Q: What are the target and the starting design?

A: The target is the plant protein F9H3-4 from Zingiberales, possibly just one domain of it: MVGNWRNHSNLRSFLSRTTPAVPVYTLPKTGSQDLYWQPILQSKVEYFNLVDLWDQYSEWSAYGLGVPIILDNCDSVVQYYVPFLSAIQIYSSKSHALMSSTLEDNERESFSDDSESEKLSRSSDAVSDDSLSDQEVSLSTRHLLGQLYLHYIEYGSPYGRIPLVDKVNELAQMYPGLRTLRNVDISPASWMSVAWYPIYHIPSSRNVKDLSACFLTYHIMSASFRENIVPEEMVEESCSTNVSNVMQKKEGDNSISLLPFGLATYKLQGGLWMNHGIADSELMSTLYNAAHCRLKQLGVEHHDFDFFTTH

The starting design is a 65-residue minibinder: MERLSEEELEQIHRSLLRAIREARKNASSEEEYQEGFKKILEAYAKKYQNPEVSDMLEQFRENFR

Folding the sequences together gives this model.
């Protein structure tokens, strides 16, 4: 097994190994007429199901994900990581029957209604009153965002959390859309973040302190891979995220890889992880800025991002 | 003392992580989790009595603290 170590990056290898890949399905053009965020001129619509995304994390949540790390002497270890759901924010279309039916059928009508229903009511009022509103910026923002369906931020101690799939299953009891929605049913503003913590490396006799690095990856869940279609109103110059770089279709598998658009690190000591000969410092800075800008644009205080970037 | 294969160590690692995951899911408090975590590590140390497992357990103890 001989690799090209000059072009190898443990950072890029980690990002590749931790990137979920989901099966892709297609709809004929006649079956896509209800899709809110898809261009009308698209000849066919490709999509994936959110449940398939969670299934990609299932093995990793249960047993950890082994990531090969190449050491300075060309030996390797396998470092195991466990993913945790650090944050998720989903905006959906006006397919209100999915959201309304769930809330009313579950007899939870009053529990979060005061704060969430005030938000939803204001958003619904803005949508229903858009023809009479004098807030043209609000109308444009509402069209691009959709209606907030789910907002979750993790605050628990890193290793005291339950793994990603278990947290998703817990949230899905209140938000069944986590299992029923497709990426085309949600706004391009929808995103998630995964926190990756190391647990064990094999062989254990290779005690390398740099193996303690933790990673916080950020993913967009809704963008179409094929068209590179991002509403330019949602991308500001200071937030130079290109969605086409974060979803890649694998032609042989008919699947889409959801590469992270953003990254934050904790305890990263760069000699092991970064290959400066292939511009890993620039990659790291680009991913950091994209995550920071996205959180700022959405007005989100992300606990893990603040912790990772101030420690 | 018998040396374990990499495959055997991986199987032990996977079972240990499953046990810790179940302890976290079933605990009603941080104290209950920490007690269960400690008991799991002690049980594995007794079961295998092996330096490579001891090294693995120390890594888990350091990271899952």

Every complex described here is a computed model, and every binding outcome is a prediction rather than a measurement.

Q: How does the binder sit?

A: Its helix 1 runs across target Y80, Y63 and I199, with salt bridges from binder R14 to target E59 and binder R21 to target D166. Helix 3 lies along the target strand from P198 to H201. Each candidate is compared with the incumbent, the best design so far.

Q: Does H13F, in helix 1, show enhanced predicted affinity over the start?

A: Yes, greatly enhanced, and it becomes the incumbent. Both side chains meet target Y80, I199 and Y200. Phenylalanine is larger and less polar than histidine, so it probably suits this aromatic, hydrophobic patch better.

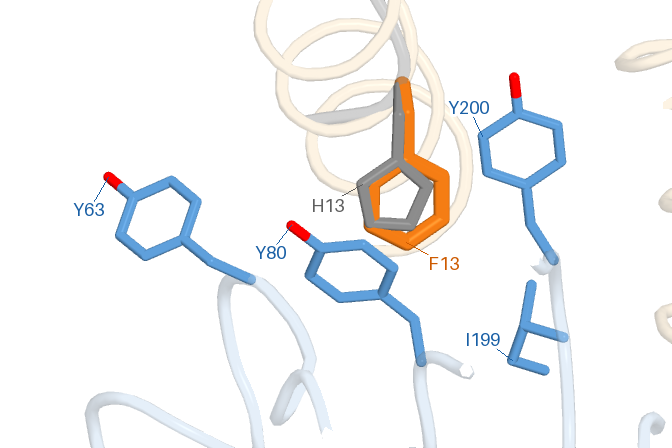
H13F beside target Y80, I199 and Y200, with the old side chain gray, the new one orange and target residues blue. In every panel, a dashed line is a polar contact in that particular model; the text follows the consensus of the predictions, so the two can differ.

Q: Say whether E10F, a turn earlier, raises predicted binding.

A: It doesn't; it lowers it sharply. The glutamate both touches target Y80 and hydrogen-bonds to it. Phenylalanine keeps the touch but loses the bond, which suggests that the polar interaction matters here.

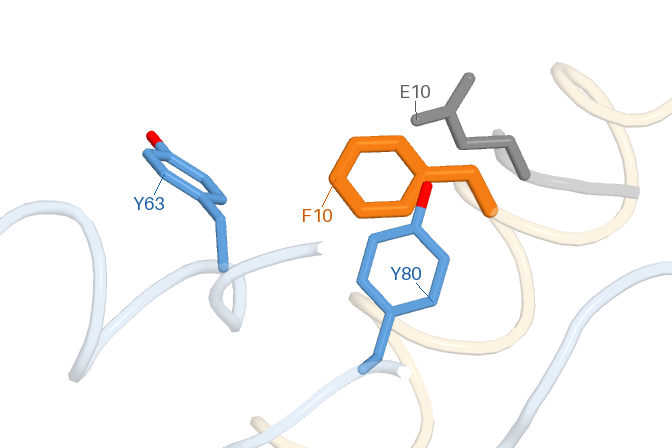
E10F with target Y63 and Y80.

Q: Would N63D, in helix 3, tighten or loosen the modelled grip?

A: Loosen it. The asparagine contacts target Y159 and I199 and hydrogen-bonds to the I199 backbone. Aspartate retains only Y159, perhaps because it lacks the amide's hydrogen-bond donor. Binder Q59 also loses its bond to the target H201 backbone, and new contacts elsewhere apparently fail to compensate.

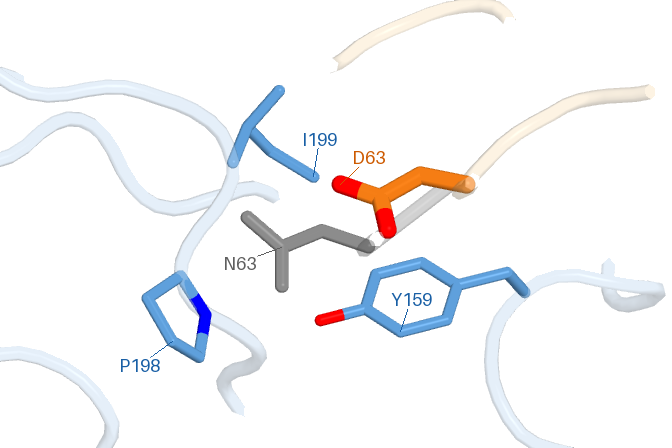
N63D with target Y159, P198 and I199.

Q: Is predicted affinity enhanced by N63E?

A: No, greatly diminished. Glutamate only grazes target Y159, P198 and I199, and the backbone bond is gone. Binder D55 and Q59 also lose their hydrogen bonds to target S204 and H201. Both acids seem poor replacements for the neutral amide.

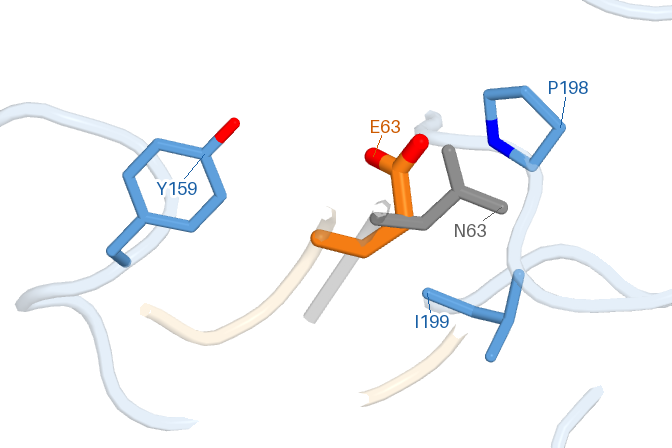
N63E with target Y159, P198 and I199.

Q: Say whether L9Y, in helix 1, raises computed binding.

A: It doesn't; it lowers it substantially. The leucine rests against target I202, whereas with tyrosine the model finds no reliable placement. The ring may be too bulky, though there are no dependable contacts to confirm that.

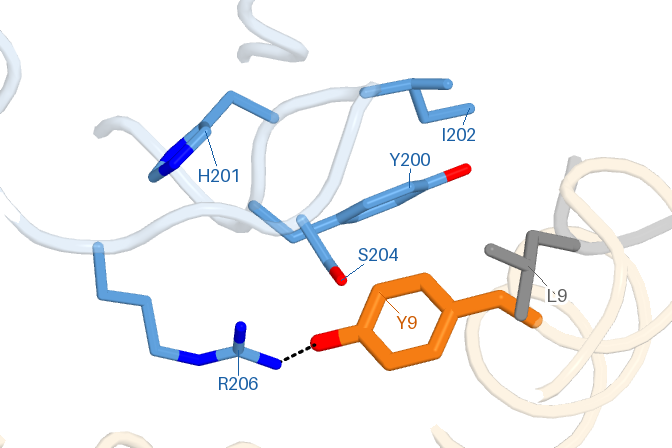
L9Y with target Y200, H201, I202, S204 and R206.

Q: Would E10K tighten or loosen the predicted hold?

A: Loosen it considerably. Lysine merely brushes target Y80 and Y200, without glutamate's hydrogen bond, and binder F13 loses contact with Y80 too. Like phenylalanine, lysine cannot accept a hydrogen bond through its side chain, which may explain both results.

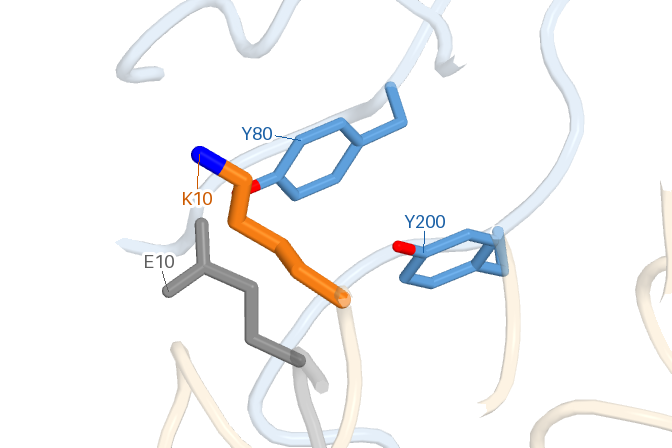
E10K with target Y80 and Y200.

Q: Does E6P show enhanced affinity in the predictions?

A: No, comparable, so the incumbent stays. The glutamate touches target I202, while proline has no lasting partner. That contact seems dispensable, and proline is often tolerated near the start of a helix.

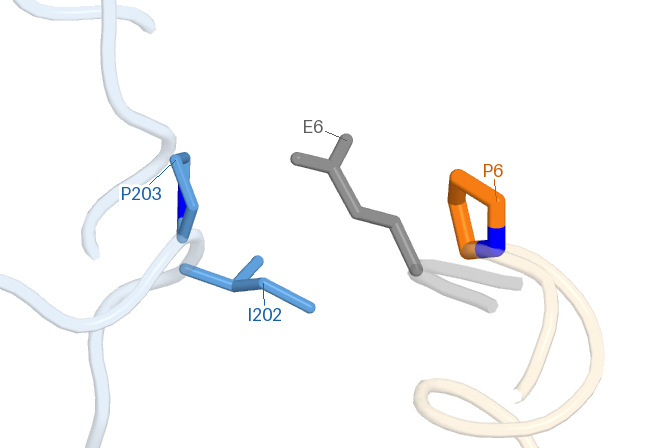
E6P with target I202 and P203.

Q: Say whether L17A raises modelled binding.

A: It doesn't; it lowers it steeply. This helix 1 leucine nestles against target Y63 and V82, and with alanine the binding arrangement becomes uncertain. A lone methyl group probably leaves too much hydrophobic surface uncovered.

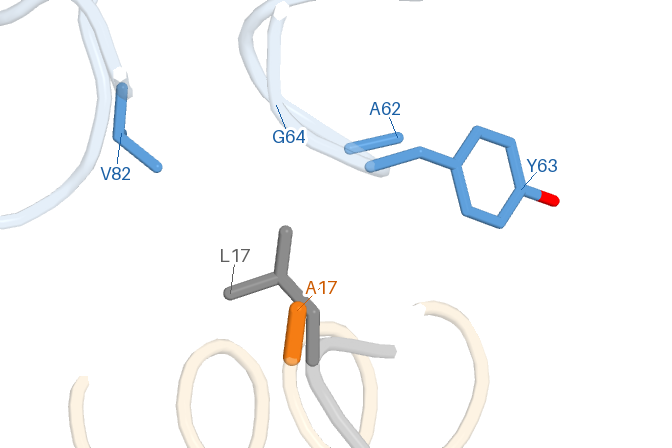
L17A with target A62, Y63, G64 and V82.

Q: And would L17M tighten or loosen the computed grip?

A: Tighten it, so this candidate, H13F+L17M, is the new incumbent. Methionine keeps target Y63 but gives up V82. Amid other shifts, binder R18 gains a hydrogen bond to target Y63, and binder R24 gains one to the target Y159 backbone. A flexible side chain that retains hydrophobic bulk may let the helix settle better.

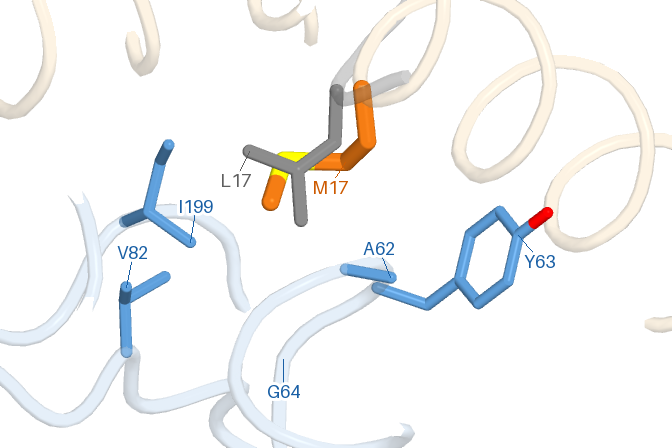
L17M with target A62, Y63, G64, V82 and I199.

Q: Does R21K, further along helix 1, enhance predicted affinity?

A: No, it diminishes it. The arginine lies against target A62 and forms a salt bridge with target D166, while lysine hardly reaches either. Positive charge alone seems insufficient without arginine's length and broad guanidinium group.

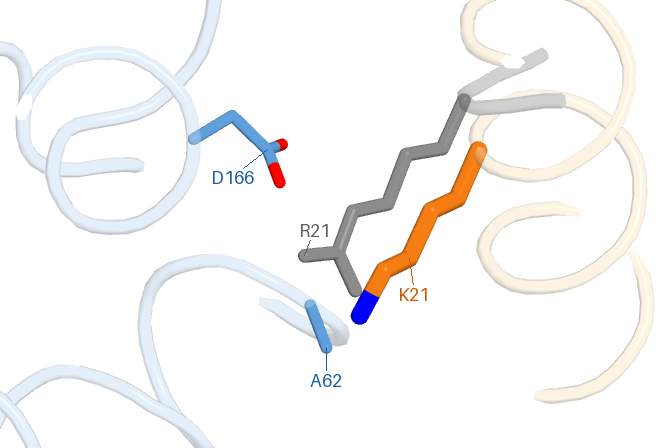
R21K with target A62 and D166.

Q: Say whether R24H raises predicted binding.

A: It doesn't; it lowers it. This helix 1 arginine hydrogen-bonds to the target Y159 backbone and touches G160 and I162 in the same stretch. Histidine meets target R161 and I162 but makes no such bond, plausibly because it is shorter. Binder R18 also loses its bond to target Y63.

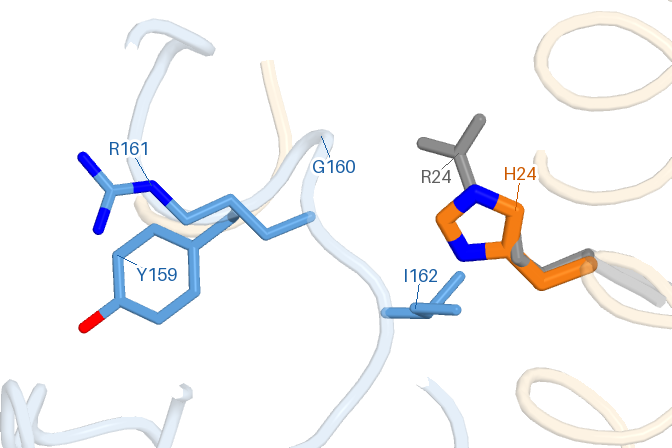
R24H with target Y159, G160, R161 and I162.

Q: Would R21A tighten or loosen the modelled hold?

A: Loosen it a great deal. The contact with target A62 and the salt bridge to target D166 both vanish, and binder R24 loses its backbone bond. The drop exceeds lysine's, consistent with both reach and charge mattering.

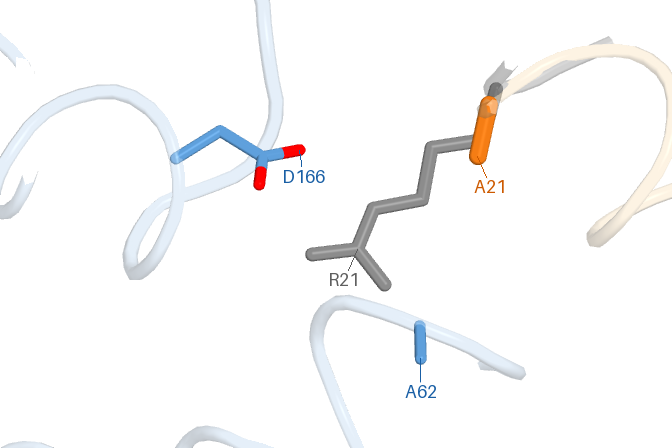
R21A with target A62 and D166.

Q: Does F60L, in helix 3, show enhanced computed affinity over the incumbent?

A: Yes, enhanced, and H13F+L17M+F60L takes over. Either side chain touches target I199, and the hydrogen bonds from binder R18 and R24 actually disappear, so those are evidently not essential. The contacts don't explain the gain; leucine may simply fit more comfortably.

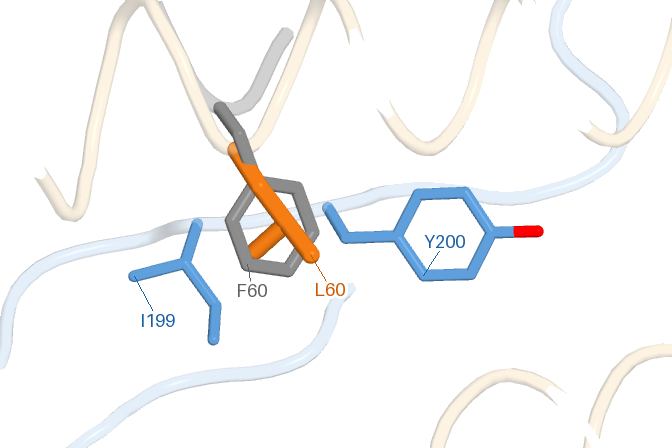
F60L with target I199 and Y200.

Q: Say whether L57A raises binding in the predictions.

A: It doesn't; binding is about flat, and the incumbent stays. Neither leucine nor alanine at this helix 3 position engages the target consistently, which probably explains the indifference.

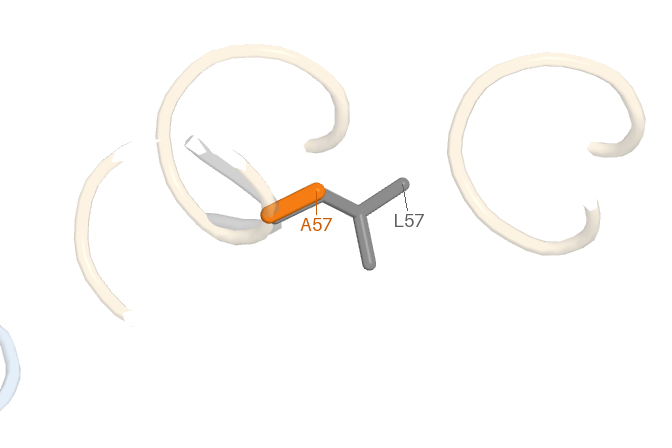
L57A, with no target residue close enough to draw.

Q: Would K25H, in helix 1, tighten or loosen the predicted grip?

A: Neither, likely, and it is not kept. The lysine touches target D166 in the starting design but has no persistent partner in the incumbent, and histidine finds none either.

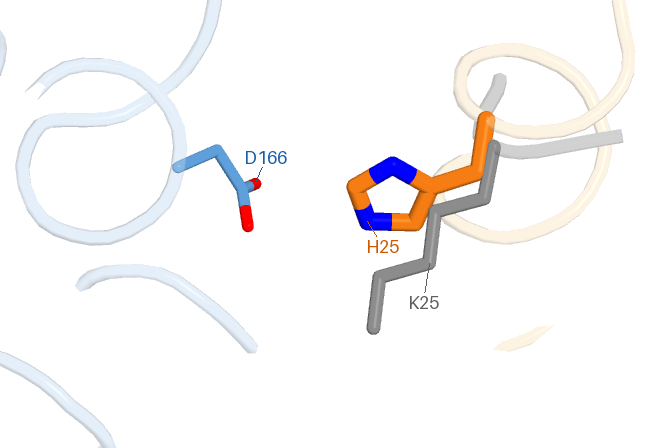
K25H with target D166.

Q: Is predicted affinity enhanced by L60R?

A: No, diminished. Arginine only skims target I199, where leucine makes firm contact. Binder N63 regains its bond to the I199 backbone, but binder F64 loses target V82. A charged group probably suits this hydrophobic spot poorly.

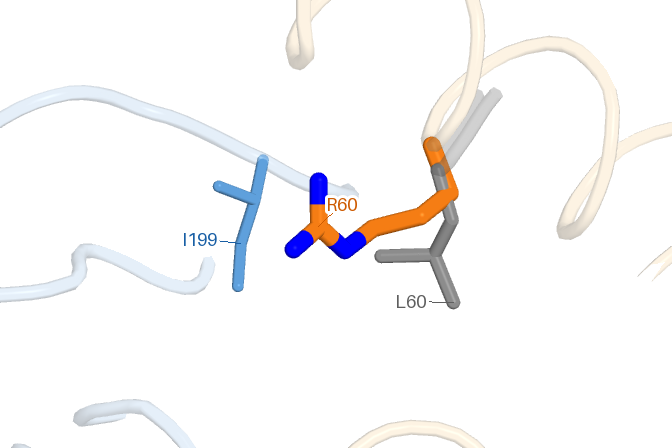
L60R with target I199.

Q: Which design comes out best overall?

A: H13F+L17M+F60L, which has a confidently modelled interface and is predicted to bind far better than the start: MERLSEEELEQIFRSLMRAIREARKNASSEEEYQEGFKKILEAYAKKYQNPEVSDMLEQLRENFR

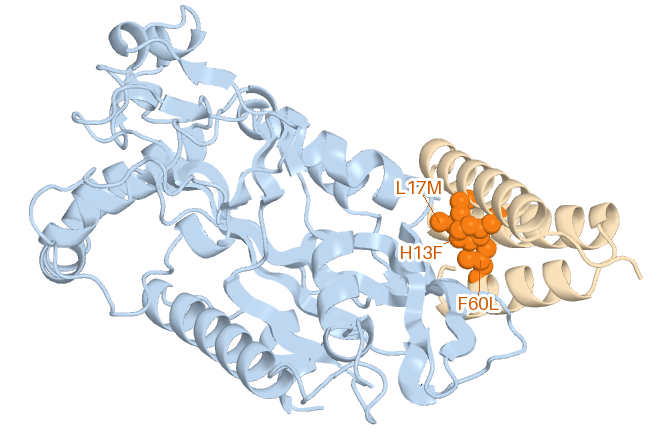
The whole final complex, with the target pale blue, the binder pale orange and the side chains changed by H13F+L17M+F60L as orange spheres.

Q: What does this target want from a binder?

A: The predictions favor hydrophobic side chains around target I199: phenylalanine at binder position 13, also meeting target Y80 and Y200; methionine at 17, also meeting target Y63; and leucine at 60. Leucine at 9 covers target I202.

Around that core, they favor glutamate at binder position 10, arginine at 21 for target D166, arginine over histidine at 24, and asparagine at 63. Binder R14, D55, M56, Q59 and F64 also carry contacts, though no candidate tests them. Positions 6, 25 and 57 tolerate the substitutions tried.

The changes to avoid, by these predictions, are tyrosine at 9, phenylalanine or lysine at 10, alanine at 17, shorter side chains at 21, arginine at 60 and acids at 63.